# Editing a nanobody against a bacterial four helix bundle protein

The target was a four helix bundle protein from bacteria.

Target sequence: MTQPSSKYDLEERTAQFGESVIILCRTIKQDSICSPIINQLIRSATSIGANYSEANAASSRKDFSNKIFICKKEAQETRHWLRMLRTALPSLAEPPEPIVSECQELTLIFQKITSSLRQNTGTLKIDKLKI

Starting nanobody, numbered sequentially rather than by an antibody scheme: EVQLVESGGGLVQPGGSLRLSCAASGFSVRTSGVAWFRQAPGKEREGVSGINPLIAKTYYADSVKGRFTISSDNAKNTVYLQMNSLRPEDTAVYYCARRRPGKSELLEPSSLDYWGKGTLVTVSS

Modelled complex:
Amino acid sequence: MTQPSSKYDLEERTAQFGESVIILCRTIKQDSICSPIINQLIRSATSIGANYSEANAASSRKDFSNKIFICKKEAQETRHWLRMLRTALPSLAEPPEPIVSECQELTLIFQKITSSLRQNTGTLKIDKLKI
Amino acid sequence: EVQLVESGGGLVQPGGSLRLSCAASGFSVRTSGVAWFRQAPGKEREGVSGINPLIAKTYYADSVKGRFTISSDNAKNTVYLQMNSLRPEDTAVYYCARRRPGKSELLEPSSLDYWGKGTLVTVSS
């Protein structure tokens, strides 16, 4: 690995993603169209890290699996709200490509984790996942 | 361990250019924010420029807008400050620093948690 980044630093990575969404949203002038979208975006984006933190504290494989599945769902929902926000802000407009790309990367990471859990009944395999 | 190492400082004539580099380790520049500060003799440390790559935002103090450009090379985990049209009042030690987790402002000293040791820029005839 050439970067110090993300070997198993996914908890920090998801926290930083949520922080970045909050910071982005603070730059947006609120109106009656954007406010409902921003509300949903912030909830879903910050829930990714919250549920991943809970997964790391899981007391059972089933609990861990359930929390990772929620992380995936929240990442997919966050991607949806980023698209909605882009439409609502046509001038500037848009969630920047890097945060959209990071959301997609997180979605793929959680998809890999959930796929690994389904394939390996009784055994959790995280060490092969690229993160 | 988090480290930031500045380089590229030196002596330059007014109107000249320098490019400063901030090599980061122990954290990802792409997912964090990094800022440049400067401190001239007898003055308080002041924010110069900042970058938050994940949200594609760059920030500049009014005194450097149009002359300085901040950028990042995420593959090298490095932030650059291109300084053009340098003036004697730009003479200072330049520091790069990492955004403190949980803080949103980049050009306030209290929002930074790790600082480099600095690189001296002298603009003089």

Every structure and binding outcome here was computed, not measured.

## CDR2 and the helix around target Ile23

The first variant, p.Ile55Val, shortened a side chain in the binder's CDR2 loop that rested against the target's Ser20, Ile23 and Leu24. Computed binding went down relative to the starting nanobody, which remained the reference, the best design so far. The variant could not be placed reliably on the target. Valine is one carbon smaller than isoleucine, so it may have left this mostly hydrophobic patch underfilled.

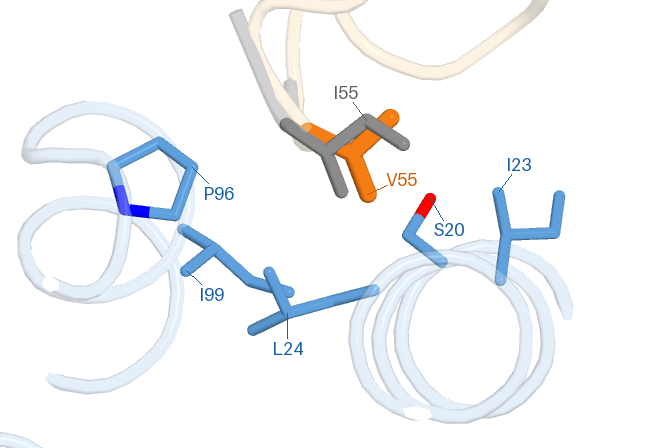
The p.Ile55Val edit near target Ser20, Ile23 and Leu24, with the old side chain in gray, the new one in orange and target residues in blue. In every panel, a dashed line is a polar contact in that particular model; a bond that most other predictions lack is treated as absent in the text.

Next door, p.Leu54Tyr replaced a leucine that nestled among target Ser20, Ile99 and Glu102, its backbone hydrogen-bonded to that of Ile99. Predicted affinity decreased sharply, and no dependable binding position emerged. Tyrosine's bulky ring probably fitted poorly where the two backbones had to approach closely.

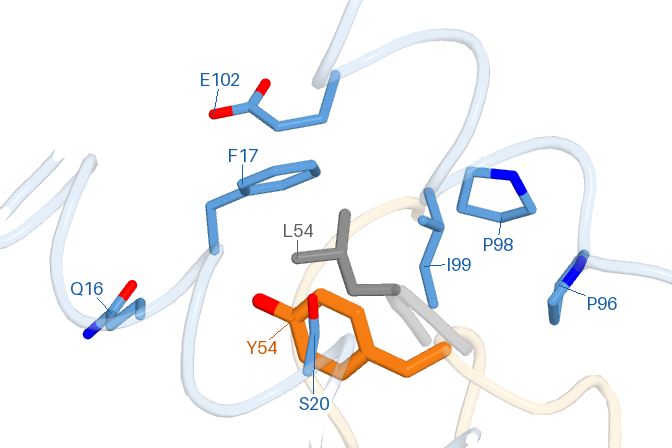
The p.Leu54Tyr edit among target residues including Ser20, Ile99 and Glu102.

With p.Asn52Leu, the edit fell on a polar residue that only grazed target Ser20 and Ile23. Computed binding went up, and this variant became the reference. Leu52 settled against target Ile23, while binder Ser32 lost its hydrogen bond to target Gln16. Leucine is close to asparagine in size but nonpolar, and covering the isoleucine apparently outweighed the lost bond.

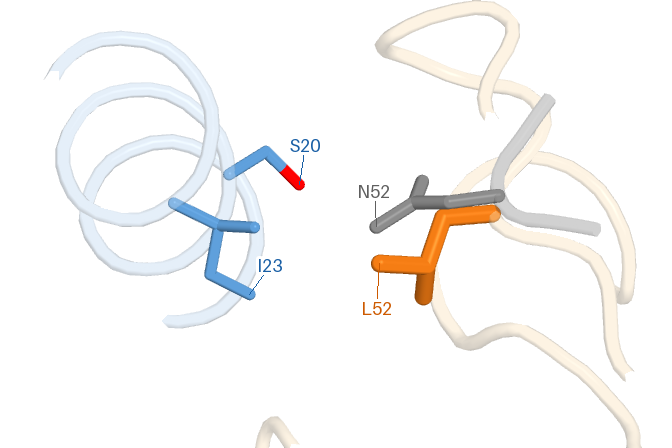
The p.Asn52Leu edit beside target Ser20 and Ile23.

## CDR1 and the charges around target Glu102

The variant p.Arg30Ser + p.Thr31Glu + p.Leu52Trp spanned two loops. Binder Arg30 formed salt bridges with target Glu102 and Glu105, despite lying near the target's positive Arg13. Binder Thr31 hydrogen-bonded to target Gln16, and Leu52 covered target Ile23. Predicted affinity decreased steeply, leaving no trustworthy model of the complex. Removing a positive charge and adding a negative one near an acidic patch was a plausible cause, though the large tryptophan could also have interfered.

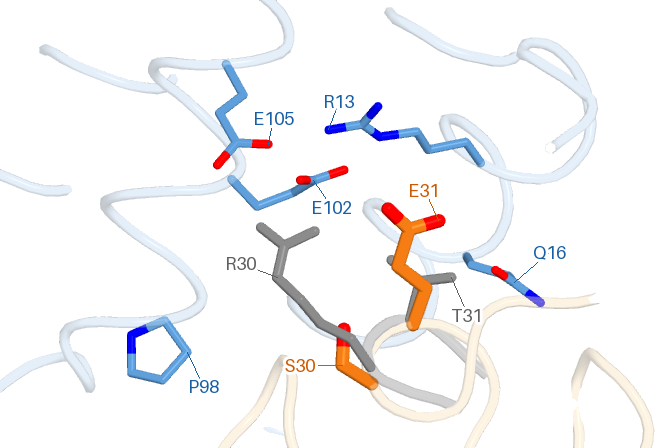
The p.Arg30Ser and p.Thr31Glu edits, overlaid on the reference pose, with target Arg13, Gln16, Glu102 and Glu105.

## The rim at target Thr27 and the CDR3 contacts

In p.Lys57Ile, a branched hydrophobic residue replaced a lysine that lay against target Thr27. Computed binding was essentially unchanged, and the edit was not kept. Ile57 made only glancing contact with that threonine, suggesting that the lysine's contact had contributed little.

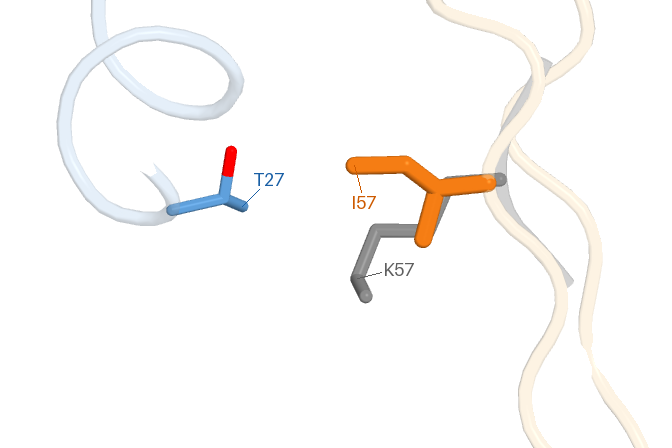
The p.Lys57Ile edit next to target Thr27.

Then came p.Gly26His + p.Tyr59Ile + p.Gly102Tyr. Binder Gly26 skimmed target Pro4 and Ser5, Tyr59 skimmed target Ile23, and the backbone of Gly102 hydrogen-bonded to target Glu19. Computed binding went down a long way. Neither His26 nor Ile59 kept a consistent contact, and Tyr102 only brushed the glutamate, without the hydrogen bond. Glycine allows backbone shapes that other residues resist, so CDR3 may have needed it to present that bond, although the edit was not tested alone.

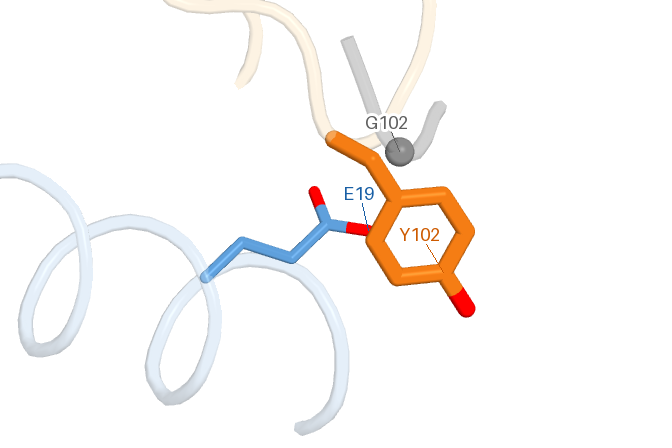
The p.Gly102Tyr edit beside target Glu19.

The combination p.Ala56Gly + p.Lys57Arg + p.Pro101Arg altered an alanine touching target Pro96, the lysine on target Thr27, and a proline at the fringe of target Glu12 and Glu19. A large decrease in predicted affinity followed. With the nanobody's placement uncertain, contacts could not explain it, though glycine would remove a small hydrophobic contact and might loosen CDR2.

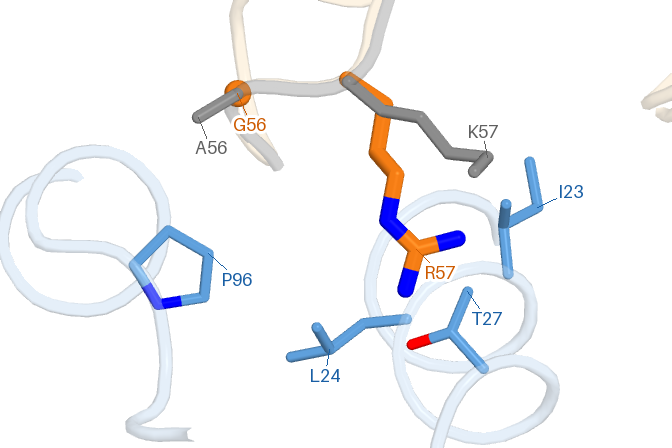
The p.Ala56Gly and p.Lys57Arg edits, superimposed on the reference pose, near target Thr27 and Pro96.

In p.Thr31Ile + p.Ser32Thr + p.Ser104Asn, three small hydroxyl-bearing residues changed. Binder Thr31 hydrogen-bonded to target Gln16, Ser32 lightly touched the same glutamine, and Ser104 sat against target Ile23. Predicted affinity decreased greatly, and the complex had no reliable arrangement. Isoleucine could not supply threonine's side-chain hydrogen bond, and asparagine may have been a poor neighbor for the target's isoleucine, but the effects could not be separated.

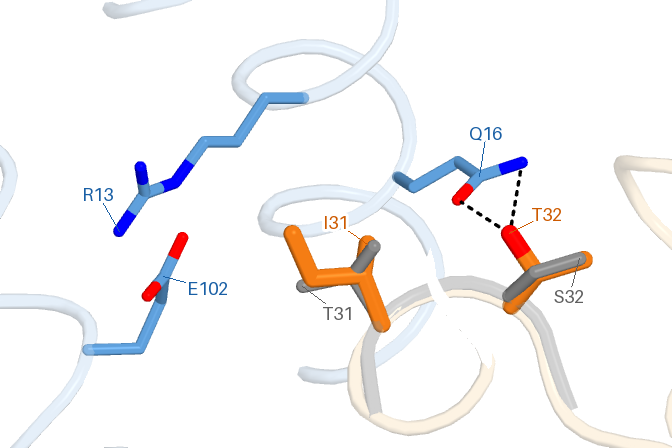
The p.Thr31Ile and p.Ser32Thr edits with target Arg13, Gln16 and Glu102.

On its own, p.Pro101Arg replaced the CDR3 proline that just reached target Glu12 and Glu19. Computed binding stayed about level, so the reference kept its proline. Arg101 lay against target Glu12 and formed a salt bridge with it, but an exposed ion pair may only repay the cost of shedding water and ordering a flexible side chain. The result also suggested that the earlier loss involving this edit had depended on the changes at binder positions 56 and 57.

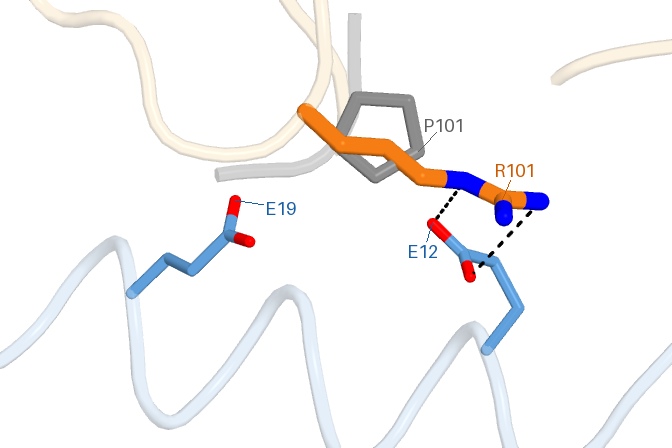
The p.Pro101Arg edit near target Glu12 and Glu19.

The variant p.Phe27Ser + p.Tyr59Leu + p.Gly102Met removed aromatic residues that had faint contact with target Ser5 and Ile23, respectively, along with the glycine bonded to target Glu19. Computed binding went down heavily, with no convincing placement. Once more, a side chain at binder position 102 may have distorted CDR3. However, both variants that had lost this glycine so far had also lost Tyr59, and aromatic residues can support a nanobody's own fold.

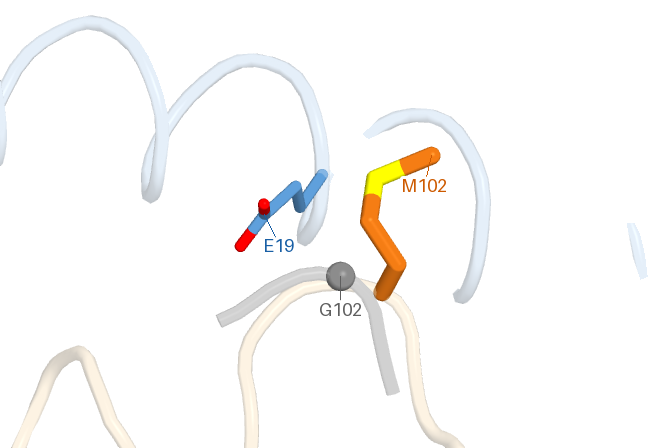
The p.Gly102Met edit beside target Glu19.

## The salt bridges and the hydrophobic center

With p.Arg30Leu + p.Ser32Leu + p.Leu52Met, nonpolar residues replaced the arginine paired with target Glu102 and Glu105, the serine near target Gln16, and the leucine on target Ile23. Predicted affinity decreased markedly, and no new contacts could be assigned with confidence. Leucine cannot form salt bridges, which offered one explanation, and crowding at binder position 32 offered another.

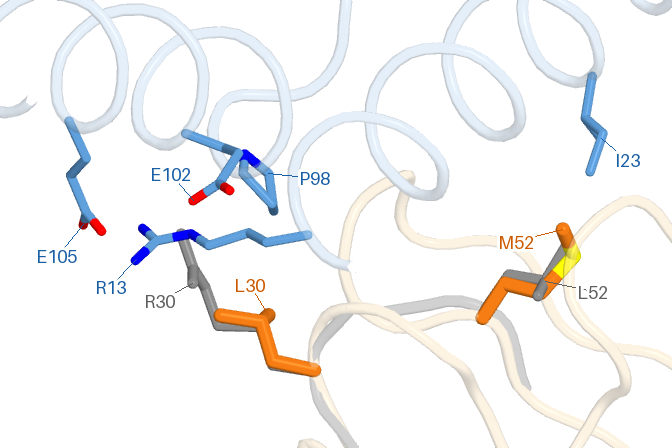
The p.Arg30Leu and p.Leu52Met edits, overlaid on the reference pose, with target Ile23, Glu102 and Glu105.

Next, p.Leu54Tyr + p.Arg99Thr + p.Gly102Asn changed the leucine between target Ser20 and Ile99, together with the binder's partners for target Glu19: Arg99 through a salt bridge and Gly102 through its backbone. Computed binding went far down, and the variant found no credible position. The tyrosine edit had already caused a large loss alone, so this result said little about the CDR3 edits.

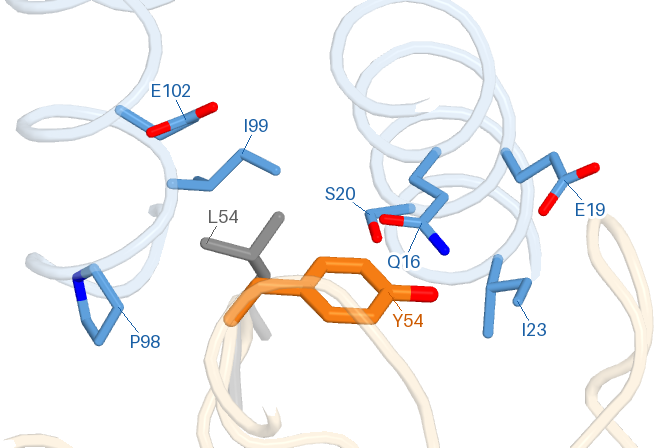
The p.Leu54Tyr edit, placed on the reference pose, near target Ser20, Ile99 and Glu102.

The variant p.Arg30Tyr + p.Thr31Arg + p.Arg99Gln exchanged the arginine facing target Glu102 and Glu105, the threonine bonded to target Gln16, and the arginine facing target Glu19. Predicted affinity decreased by a wide margin, and the binding geometry was unresolved. The lost salt bridges were a likely contributor, and the new Arg31 may also have been repelled by the target's Arg13.

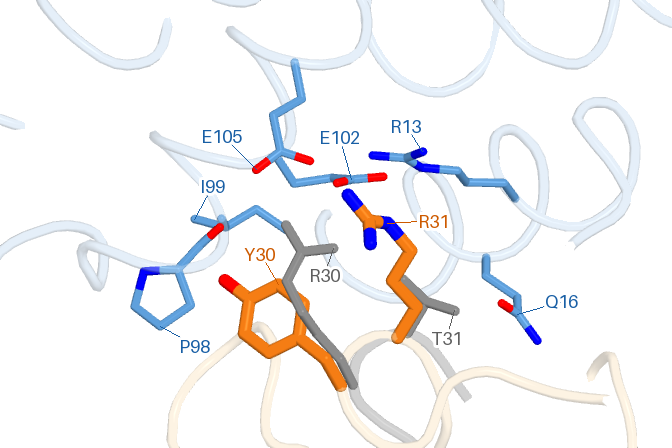
The p.Arg30Tyr and p.Thr31Arg edits, superimposed on the reference pose, with target Arg13, Gln16, Glu102 and Glu105.

Within CDR2, p.Leu52Asn + p.Leu54Phe + p.Ile55Ala reshaped a cluster that together covered target Ser20, Ile23, Leu24, Ile99 and Glu102. Computed binding went down drastically, without a dependable model of the interface. Each edit echoed an earlier lesson: asparagine undid the gain at position 52, another ring appeared at 54, and 55 shrank further than it had with valine. All three may have contributed.

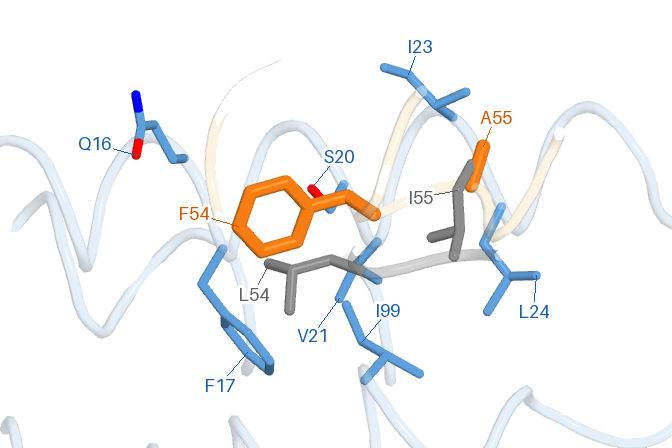
The p.Leu54Phe and p.Ile55Ala edits, overlaid on the reference pose, near target Ser20, Ile23, Leu24 and Ile99.

## Around target Gln16, Ile23 and Pro98

All three loops changed in p.Thr31Gln + p.Leu52Phe + p.Ser104Pro. Binder Thr31 had hydrogen-bonded to target Gln16, while Leu52 and Ser104 both leaned on target Ile23. Predicted affinity increased, and all three edits passed into the reference.

Gln31 now lay along target Arg13, and binder Arg99 picked up a hydrogen bond to target Gln16. Phe52 and Pro104 both stayed in contact with target Ile23. Their rings plausibly gave it a more complete nonpolar cover, and proline may have stiffened CDR3, but the gain belonged to the set.

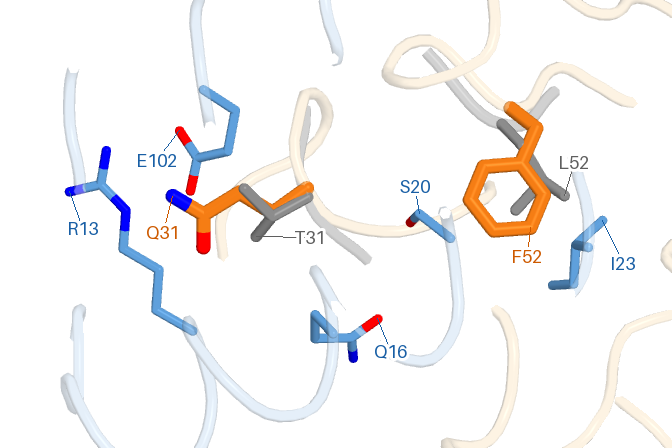
The p.Thr31Gln and p.Leu52Phe edits with target Arg13, Gln16, Ser20 and Ile23.

On that background, p.Ser32Gly + p.Ala56Leu + p.Lys57Ile replaced the serine grazing target Gln16, the alanine on target Pro96 and the lysine on target Thr27. Computed binding went up, making this variant the reference.

The nanobody shifted on the target. The backbone of Gly32 hydrogen-bonded to target Gln16, while binder Arg99 lost its bond to that residue. Leu56 spanned target Pro96 and Pro98, binder Ile55 gained contact with target Ile99, and Ile57 only skirted target Leu24 and Thr27. Glycine may have let CDR1 approach more closely while leucine extended the hydrophobic patch. The edit at position 57 had been neutral earlier, making the other two the likelier contributors.

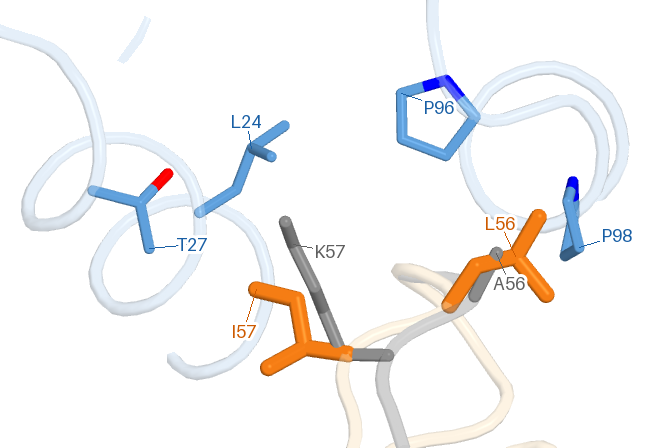
The p.Ala56Leu and p.Lys57Ile edits near target Leu24, Thr27, Pro96 and Pro98.

The variant p.Gln31Thr + p.Gly32Ser + p.Phe52Asn restored three starting residues, replacing the glutamine on target Arg13, the glycine bonded to target Gln16 and the phenylalanine on target Ile23. Predicted affinity decreased strongly. The nanobody moved again, leaving Thr31 and Ser32 in marginal contact with target Gln16, and Asn52 scarcely reaching target Ser20 and Ile23. Loosening CDR1 and CDR2 together probably accounted for the loss.

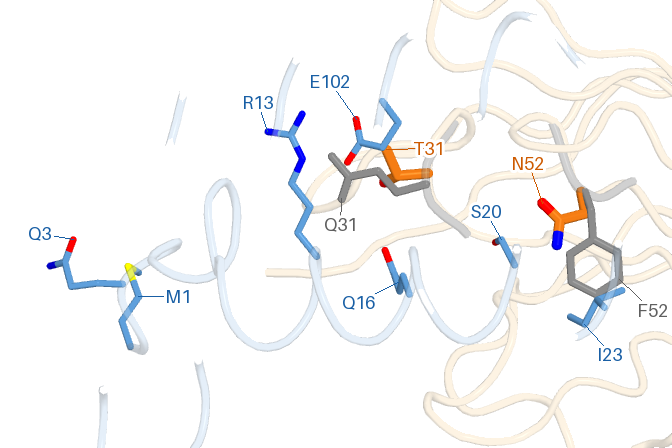
The p.Gln31Thr and p.Phe52Asn edits with target Arg13, Gln16, Ser20 and Ile23.

In p.Arg30Leu + p.Ile57Ser + p.Tyr59Trp, the outgoing arginine formed salt bridges with target Glu102 and Glu105 and a hydrogen bond to the backbone of target Pro98. Binder Ile57 had only slight contact with target Leu24 and Thr27, as did Tyr59 with target Ile23. Computed binding went down sharply, and the variant could not be positioned with confidence. Losing Arg30 seemed the likeliest cause, although every variant that replaced Tyr59 had also suffered a large loss.

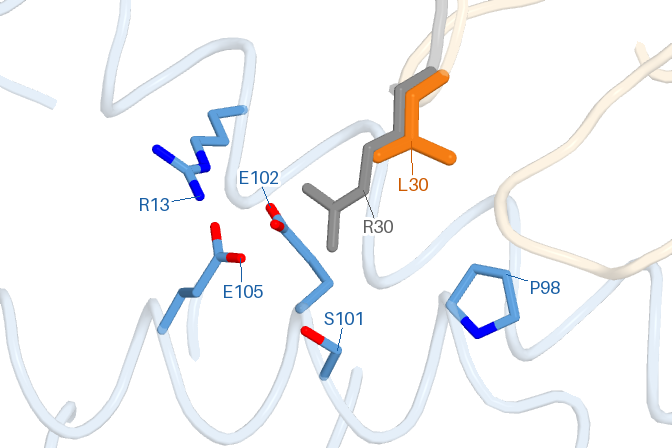
The p.Arg30Leu edit, overlaid on the reference pose, with target Arg13, Pro98, Glu102 and Glu105.

## The whole interface

The best design overall carried p.Thr31Gln + p.Ser32Gly + p.Asn52Phe + p.Ala56Leu + p.Lys57Ile + p.Ser104Pro. Its predicted affinity had increased greatly over that of the starting nanobody, and its interface was modelled with moderate confidence.

Final sequence: EVQLVESGGGLVQPGGSLRLSCAASGFSVRQGGVAWFRQAPGKEREGVSGIFPLILITYYADSVKGRFTISSDNAKNTVYLQMNSLRPEDTAVYYCARRRPGKPELLEPSSLDYWGKGTLVTVSS

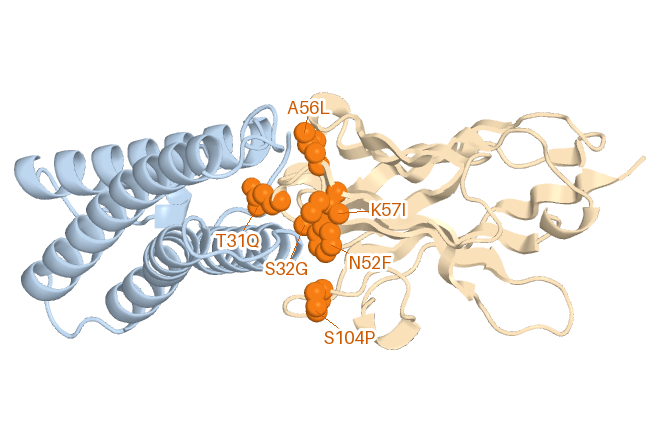
The final complex, with the target in pale blue, the binder in pale orange and side chains that differ from the start as orange spheres.

The predictions favored a closely fitted hydrophobic center, with binder Leu54 and Ile55 against target Ser20, Ile23, Leu24 and Ile99. At binder position 52, they favored a nonpolar side chain over target Ile23: leucine helped alone, and phenylalanine was part of a further gain, whereas methionine and tryptophan appeared only in losing combinations. Binder Pro104 on that same isoleucine and Leu56 across target Pro96 and Pro98 were each supported as part of a set.

Around this center, the favored designs kept positive side chains opposite the target's glutamates, with binder Arg30 facing Glu102 and Glu105 and binder Arg99 facing Glu19. The best also had Gln31 along target Arg13, and glycines at positions 32 and 102 offering backbone hydrogen bonds to target Gln16 and Glu19. None of these positions was edited alone, so their individual importance remained an inference. Binder positions 57 and 101 each tolerated a single edit, but even an added salt bridge at 101 left computed binding about the same.

The predictions argued against an aromatic ring at binder position 54, a smaller side chain at 55 and a return to asparagine at 52. They also disfavored every combination that removed Arg30 or Arg99, or that put a larger residue at position 32 or 102.